The target is a toxin from Alphaproteobacteria, or possibly one domain of it. The site is a mostly helical surface with a stretch of strand alongside, and the binder is a 118-residue nanobody.

Target sequence: MASSKPKPYRLRPCALDDLEAIWLYTAKQWSVDQADIYIRQLTAGLDLLAEQPEIARERPELNPPVRVYPVGSHVIIYQIETDHIDIIRLRHGREDWANDPTYG

Starting nanobody: QVQLVESGGGLVQPGGSLRLSCAASGFDFDYPFFNWYRQVPGQGLEWVTSIRDDENITYADSVKGRFTVSRDNPKSTVSLQMNSLKPEDTGVYYCMAMSWNRGYHKHWGQGTQVTVSS

This is the structural model for those sequences.
Amino acid sequence: MASSKPKPYRLRPCALDDLEAIWLYTAKQWSVDQADIYIRQLTAGLDLLAEQPEIARERPELNPPVRVYPVGSHVIIYQIETDHIDIIRLRHGREDWANDPTYG
Amino acid sequence: QVQLVESGGGLVQPGGSLRLSCAASGFDFDYPFFNWYRQVPGQGLEWVTSIRDDENITYADSVKGRFTVSRDNPKSTVSLQMNSLKPEDTGVYYCMAMSWNRGYHKHWGQGTQVTVSS
Repeated sequence: MASSKPKPYRLRPCALDDLEAIWLYTAKQWSVDQADIYIRQLTAGLDLLAEQPEIARERPELNPPVRVYPVGSHVIIYQIETDHIDIIRLRHGREDWANDPTYG
Repeated sequence: QVQLVESGGGLVQPGGSLRLSCAASGFDFDYPFFNWYRQVPGQGLEWVTSIRDDENITYADSVKGRFTVSRDNPKSTVSLQMNSLKPEDTGVYYCMAMSWNRGYHKHWGQGTQVTVSS
């Protein structure tokens, strides 16, 4: 009998860079403790996408077409692959990410 | 089990240099995000520098131009070259790695003492 389980997520190198930048900005602006709290909030969002990858619809109007899920002050830009969730970027919600969602 | 072990601390005069090393073990292939922190006496932990395996490197303003971080993936080591040391650089230096492979985790070493004093 088939069983259902969440797909793993994988972070692209640029998404890892985004997490570092977010952590460093938050740590400088407030504290290391606040940076850890916020990173755990973003990571909980990644875990949710692994469990419910279709919670955000694919956005065909974007180039390339991607899925966008908001967490805190950021958006997680991702795609669903056969065996994993491909985490492309984490962009600030105030950025013009819709114009170039995968740009570093 | 993940382990980080720092070494290379010591006593040095102002203007001197030290090279710290962090030996990492127990990580898998995914890109651990390595960081150096320091505990200055009477203050909390202060972030010093961060390095990813694709050479994305960032420094705290207080150390830019004086400190250089590097990694040697085949040897599973991260190094911190500290030049032009000042008394305010005195503290316990910790290597820390972040990983997201199975959730977000911070992994800390035991620390190595750096003392800058005439």

Residues are numbered sequentially along each chain, not by an antibody scheme. All structures and binding outcomes here are computed predictions, not measurements. Each variant is built from the parent sequence, meaning the best design so far.

## Y104→L

In the binder's CDR3 loop, Y104 hydrogen-bonds to target D36 and rests against I39, R40 and T43. With leucine there, the interface is predicted to bind worse. No reliable pose emerges, perhaps because leucine supplies neither the broad ring nor the hydroxyl.

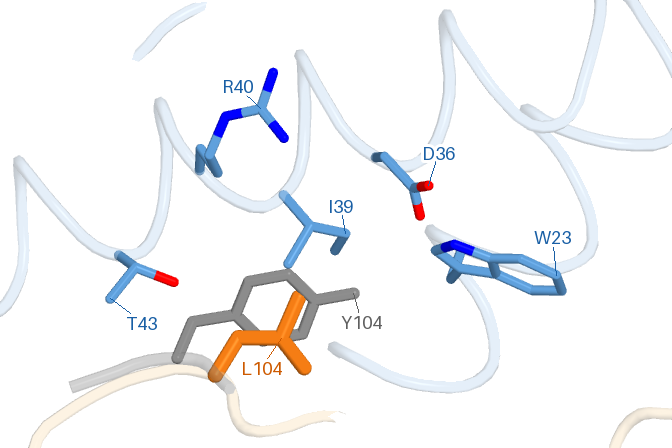
Y104→L near target W23, D36, I39, R40 and T43, with the old side chain gray, the new one orange and target residues blue. Throughout, dashed lines are the polar contacts of just the one model drawn; some don't hold up in repeat predictions, and the text doesn't count them.

## W100→F

Also in CDR3, W100 touches target L11, L16 and L19 and hydrogen-bonds to T43. The phenylalanine variant is the stronger predicted binder and becomes the parent sequence.

F100 keeps the leucine contacts and, as the pose shifts, trades the T43 bond for a backbone hydrogen bond to target Y9. Binder F29, F33 and W47 gain contacts with target L16, W23 and V32, respectively. The smaller ring may let the nanobody settle more snugly.

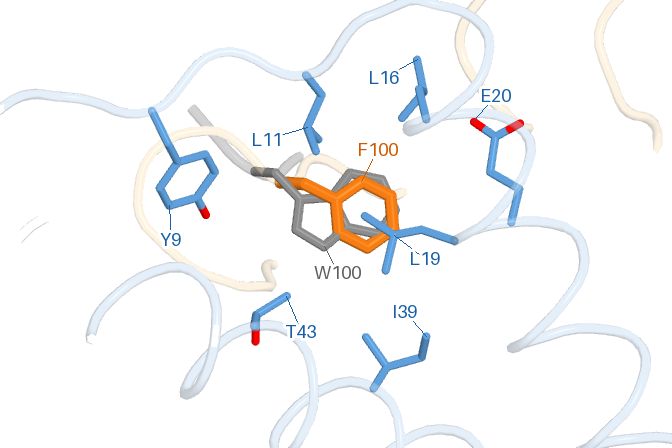
W100→F among target Y9, L11, L16, L19 and T43.

## F29→Y and Y104→D

F29 in CDR1 touches target L16, while binder Y104 now hydrogen-bonds to both W23 and D36. The computed verdict on changing the pair is a badly impaired binder, with no dependable pose. Aspartate beside target D36 could be repelled, though the two changes cannot be separated.

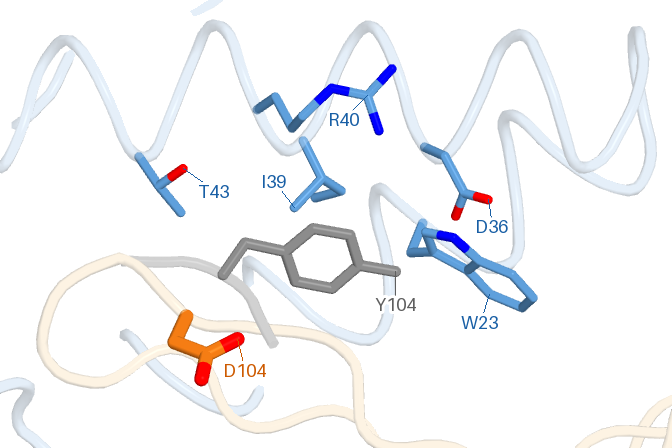
Y104→D with target W23, D36, I39, R40 and T43.

## F100→V

Binder F100 lies against the target's L11, L16 and L19. The short version for valine is that much worse binding is expected. The variant finds no convincing placement, and its short side chain probably cannot fill this hydrophobic patch as either aromatic residue does.

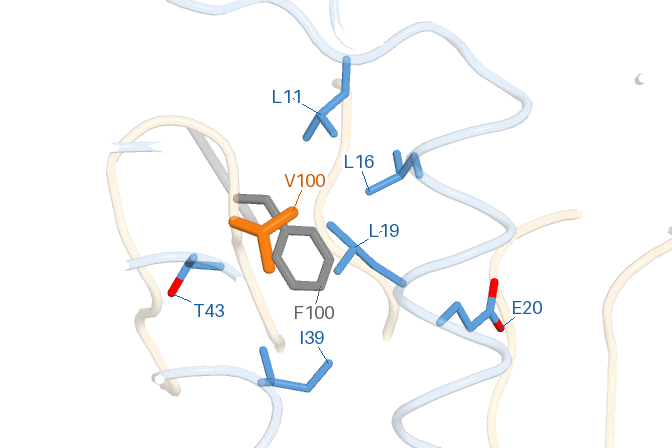
F100→V beside target L11, L16 and L19.

## F29→W and R52→E

Binder F29 meets target L16, and R52 in CDR2 lies along E20 and A21. After both changes, predicted binding is sharply reduced and the pose is uncertain. Glutamate may be unwelcome near the target's acidic D17 and E20, but the bulky tryptophan could also be responsible.

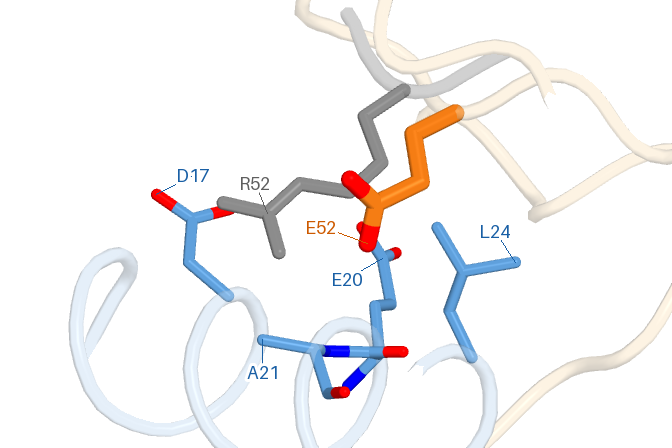
R52→E with target D17, E20, A21 and L24.

## G103→R and Y104→K

In CDR3, G103 makes a backbone hydrogen bond to target Y9, and Y104 bonds to W23 and D36. The prediction rates this pair of changes detrimental.

R103 forms a salt bridge with target D47, but K104 has no lasting partner, and binder F29 leaves target L16. The new charge pair apparently cannot make up for what is lost.

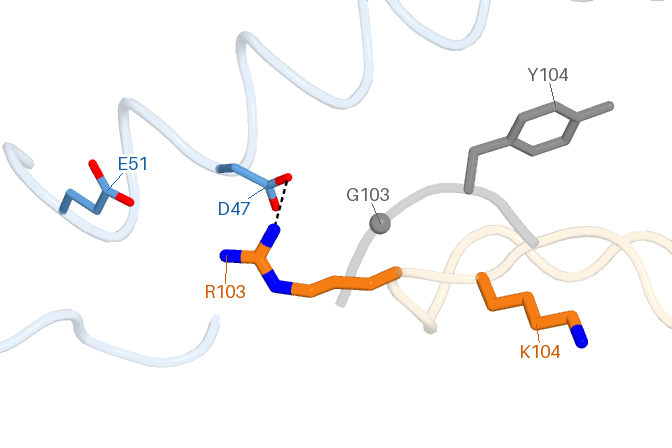
G103→R and Y104→K near target D47 and E51, with the old binder laid onto the new pose.

## T58→E

T58 in CDR2 rests on target L24 and K28. With glutamate, the modelled interface binds better, and the change is carried forward. E58 still touches L24 and forms a salt bridge with K28, although binder F29 loses target L16. A polar link to K28 plausibly accounts for the gain.

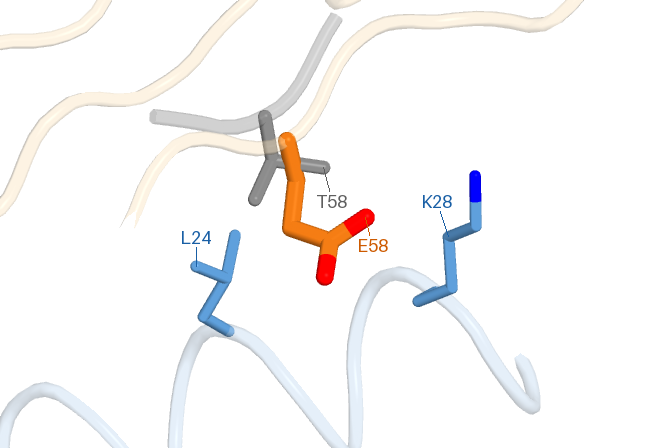
T58→E beside target L24 and K28.

## E58→G

Glycine removes the binder side chain that touches target L24 and pairs with K28. This variant is predicted to be the stronger binder and takes over as the parent sequence.

G58 only grazes those residues, but neighboring I57 gains a backbone hydrogen bond to K28, and binder R52 reaches L24. R52 gives up a salt bridge to target E20, and binder Y37 loses target V32. Glycine may let the backbone approach K28, engaging the same lysine another way.

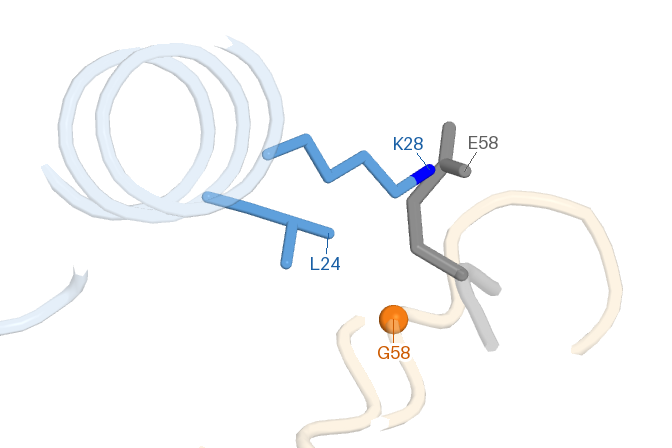
E58→G beside target L24 and K28.

## N56→K

N56 in CDR2 only brushes target L24. For lysine, the predicted verdict is a severely impaired binder.

K56 makes slight contact with target D17, and binder W47 gains L24. However, binder R52 loses A21 and L24, and the bond from I57 to target K28 disappears. The cost seems to come from disturbing the surrounding loop.

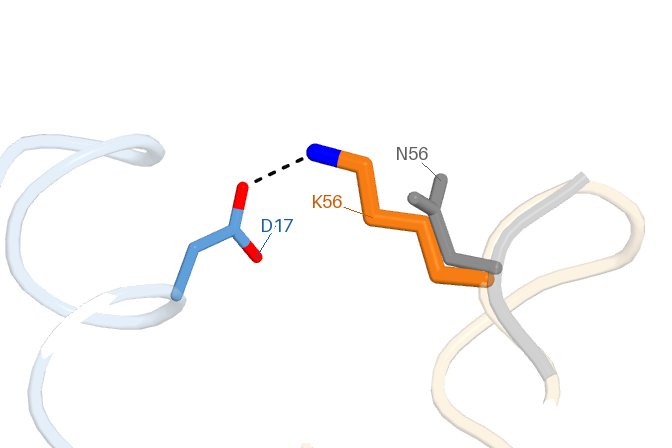
N56→K near target D17, with the old binder laid onto the new pose.

## R52→V

Binder R52 now forms a salt bridge with target D17 and lies across E20, A21 and L24. In short, valine is expected to make little difference, so the parent sequence stays. V52 retains E20 and L24, suggesting that the salt bridge is dispensable when some packing remains.

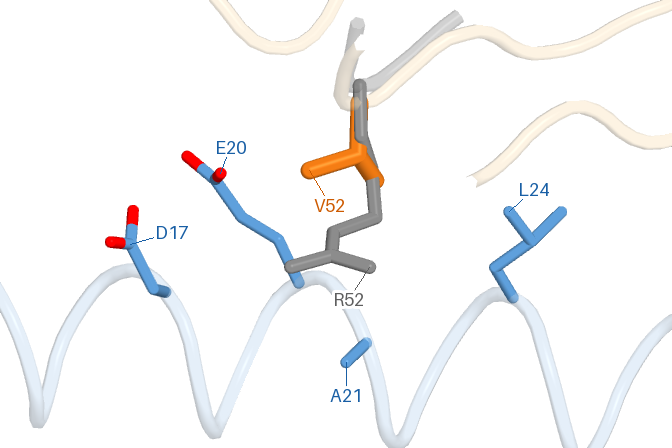
R52→V with target D17, E20, A21 and L24.

## M98→I

M98 in CDR3 presses against target W23. After the change to isoleucine, computed binding is reduced. I98 still touches W23 and binder R52 regains its salt bridge to E20, but binder I57 loses its bond to K28. A side chain that branches near the backbone may fit W23 differently enough to disturb CDR2.

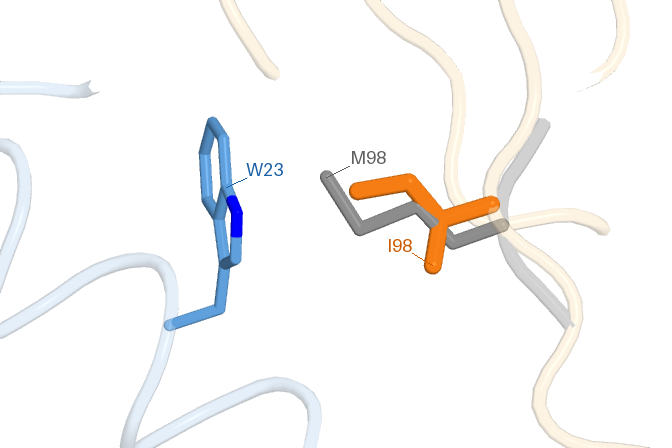
M98→I beside target W23.

## N101→D

N101 in CDR3 makes only glancing contact with target Y9. Aspartate is rated inconsequential in the prediction and is not kept. D101 has no consistent target partner, while binder F29 regains L16. This side chain probably contributes little to the interface.

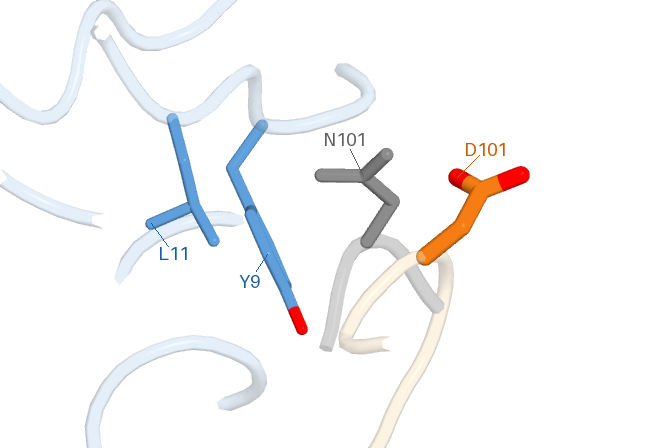
N101→D near target Y9 and L11.

## Y31→S and F33→M

In CDR1, Y31 skims target E20, and F33 sits against E20 and W23. The double variant's interface is predicted to bind better, and both changes join the parent sequence.

S31 remains peripheral, while M33 keeps both contacts and adds a backbone hydrogen bond to E20. Binder K106 also comes close to the similarly charged target R40. The new bond may explain the gain, but neither change is tested alone.

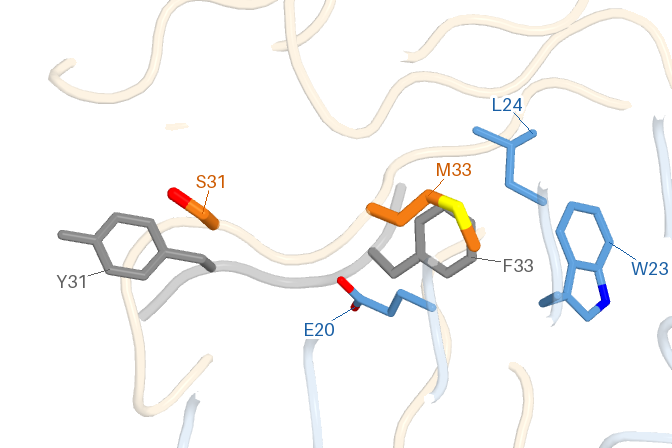
Y31→S and F33→M with target E20, W23 and L24.

## K106→T

K106 in CDR3 forms a salt bridge with target D36 while sitting near the positive R40. Against its parent sequence, the threonine variant is by far the weaker predicted binder.

T106 hardly reaches D36. Binder R52 also loses target A21 and L24, and I57 loses K28. The salt bridge likely outweighs any repulsion from R40 and may steady the whole pose.

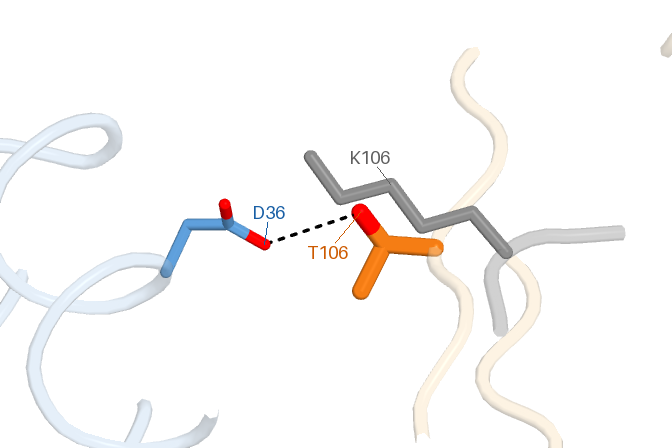
K106→T beside target D36.

## M98→V

Binder M98, still against target W23, now becomes valine. The computed verdict is a greatly impaired binder, without a trustworthy pose. Valine branches like isoleucine but is shorter, so both results suggest that W23 is best met by methionine's reach and flexibility.

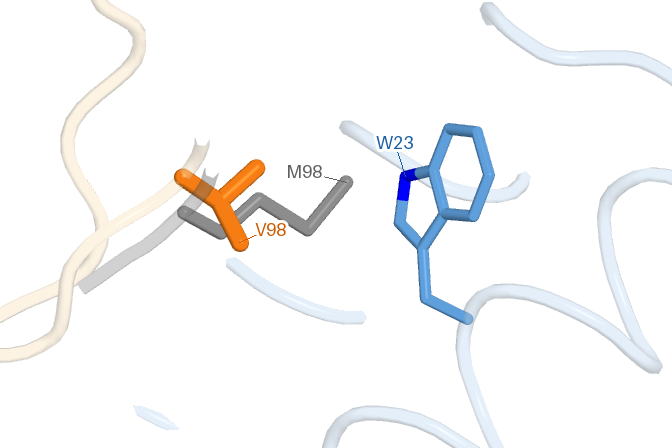
M98→V beside target W23.

## M33→E

Binder M33 touches target E20 and W23, with a backbone hydrogen bond to E20. Put briefly, glutamate is expected to bind far worse. No pose is firm enough to show new contacts. Unlike phenylalanine or methionine, glutamate would put a negative charge beside E20, a likely source of repulsion.

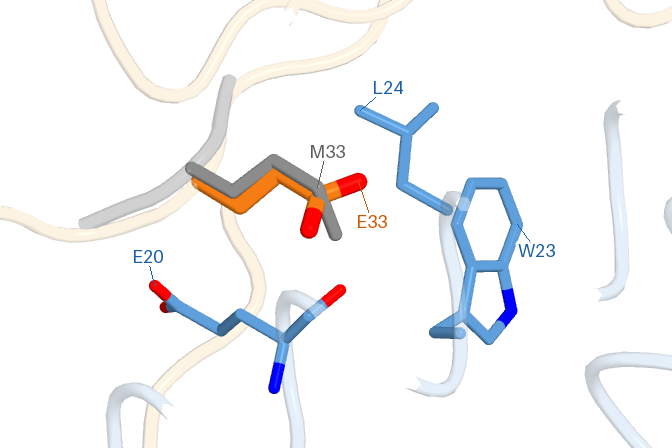
M33→E near target E20, W23 and L24, with the variant laid onto the earlier design's pose.

## D28→T and F34→M

Neither D28 nor F34 in CDR1 is in sustained contact with the target. After both changes, predicted binding is essentially unchanged, and the parent sequence stays. Binder W47 gains a contact with target W23, but both new residues remain off the interface, which probably explains the result.

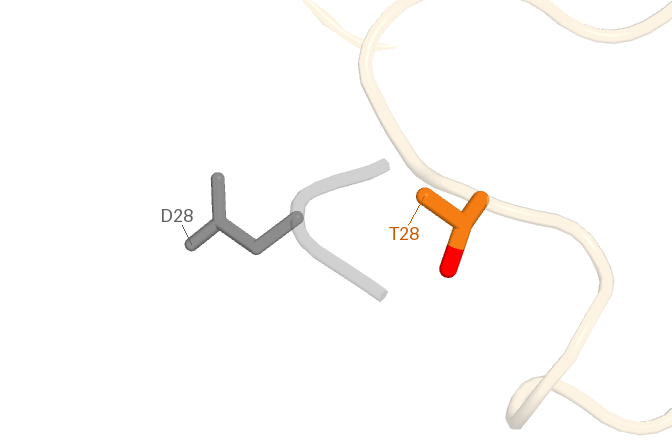
D28→T with the old binder laid onto the new pose and no target residue close enough to draw.

## What the target wants

The best design carries Y31→S, F33→M, T58→G (by way of glutamate) and W100→F. It is predicted to bind far better than the starting nanobody, with a confidently modelled interface.

Final sequence: QVQLVESGGGLVQPGGSLRLSCAASGFDFDSPMFNWYRQVPGQGLEWVTSIRDDENIGYADSVKGRFTVSRDNPKSTVSLQMNSLKPEDTGVYYCMAMSFNRGYHKHWGQGTQVTVSS

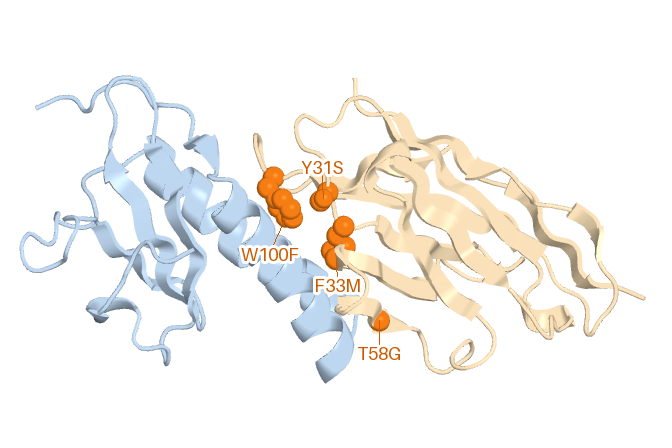
The final complex, with the target pale blue, the binder pale orange and side chains that differ from the start as orange spheres.

The predictions favor an interface carried largely by CDR3. They prefer phenylalanine at binder position 100 against target L11, L16 and L19, and flexible methionine at 98 against W23. Tyrosine at 104 combines ring packing with hydrogen bonds to target W23 and D36, while lysine at 106 pairs with D36.

In the other loops, they favor a nonpolar side chain at 33, with methionine doing best alongside serine at 31. Glycine is preferred at 58, apparently helping binder I57 bond to target K28, a link lost in several weaker predicted binders. Position 52 accepts arginine or valine, and the changes tried at 28, 34 and 101 matter little.

The predictions argue against isoleucine or valine at 98, valine at 100, lysine at 56, and replacing Y104 or K106. They also disfavor acidic side chains facing the target's own acids, plainly at 33 and more tentatively at 52 and 104, where each came with a second change.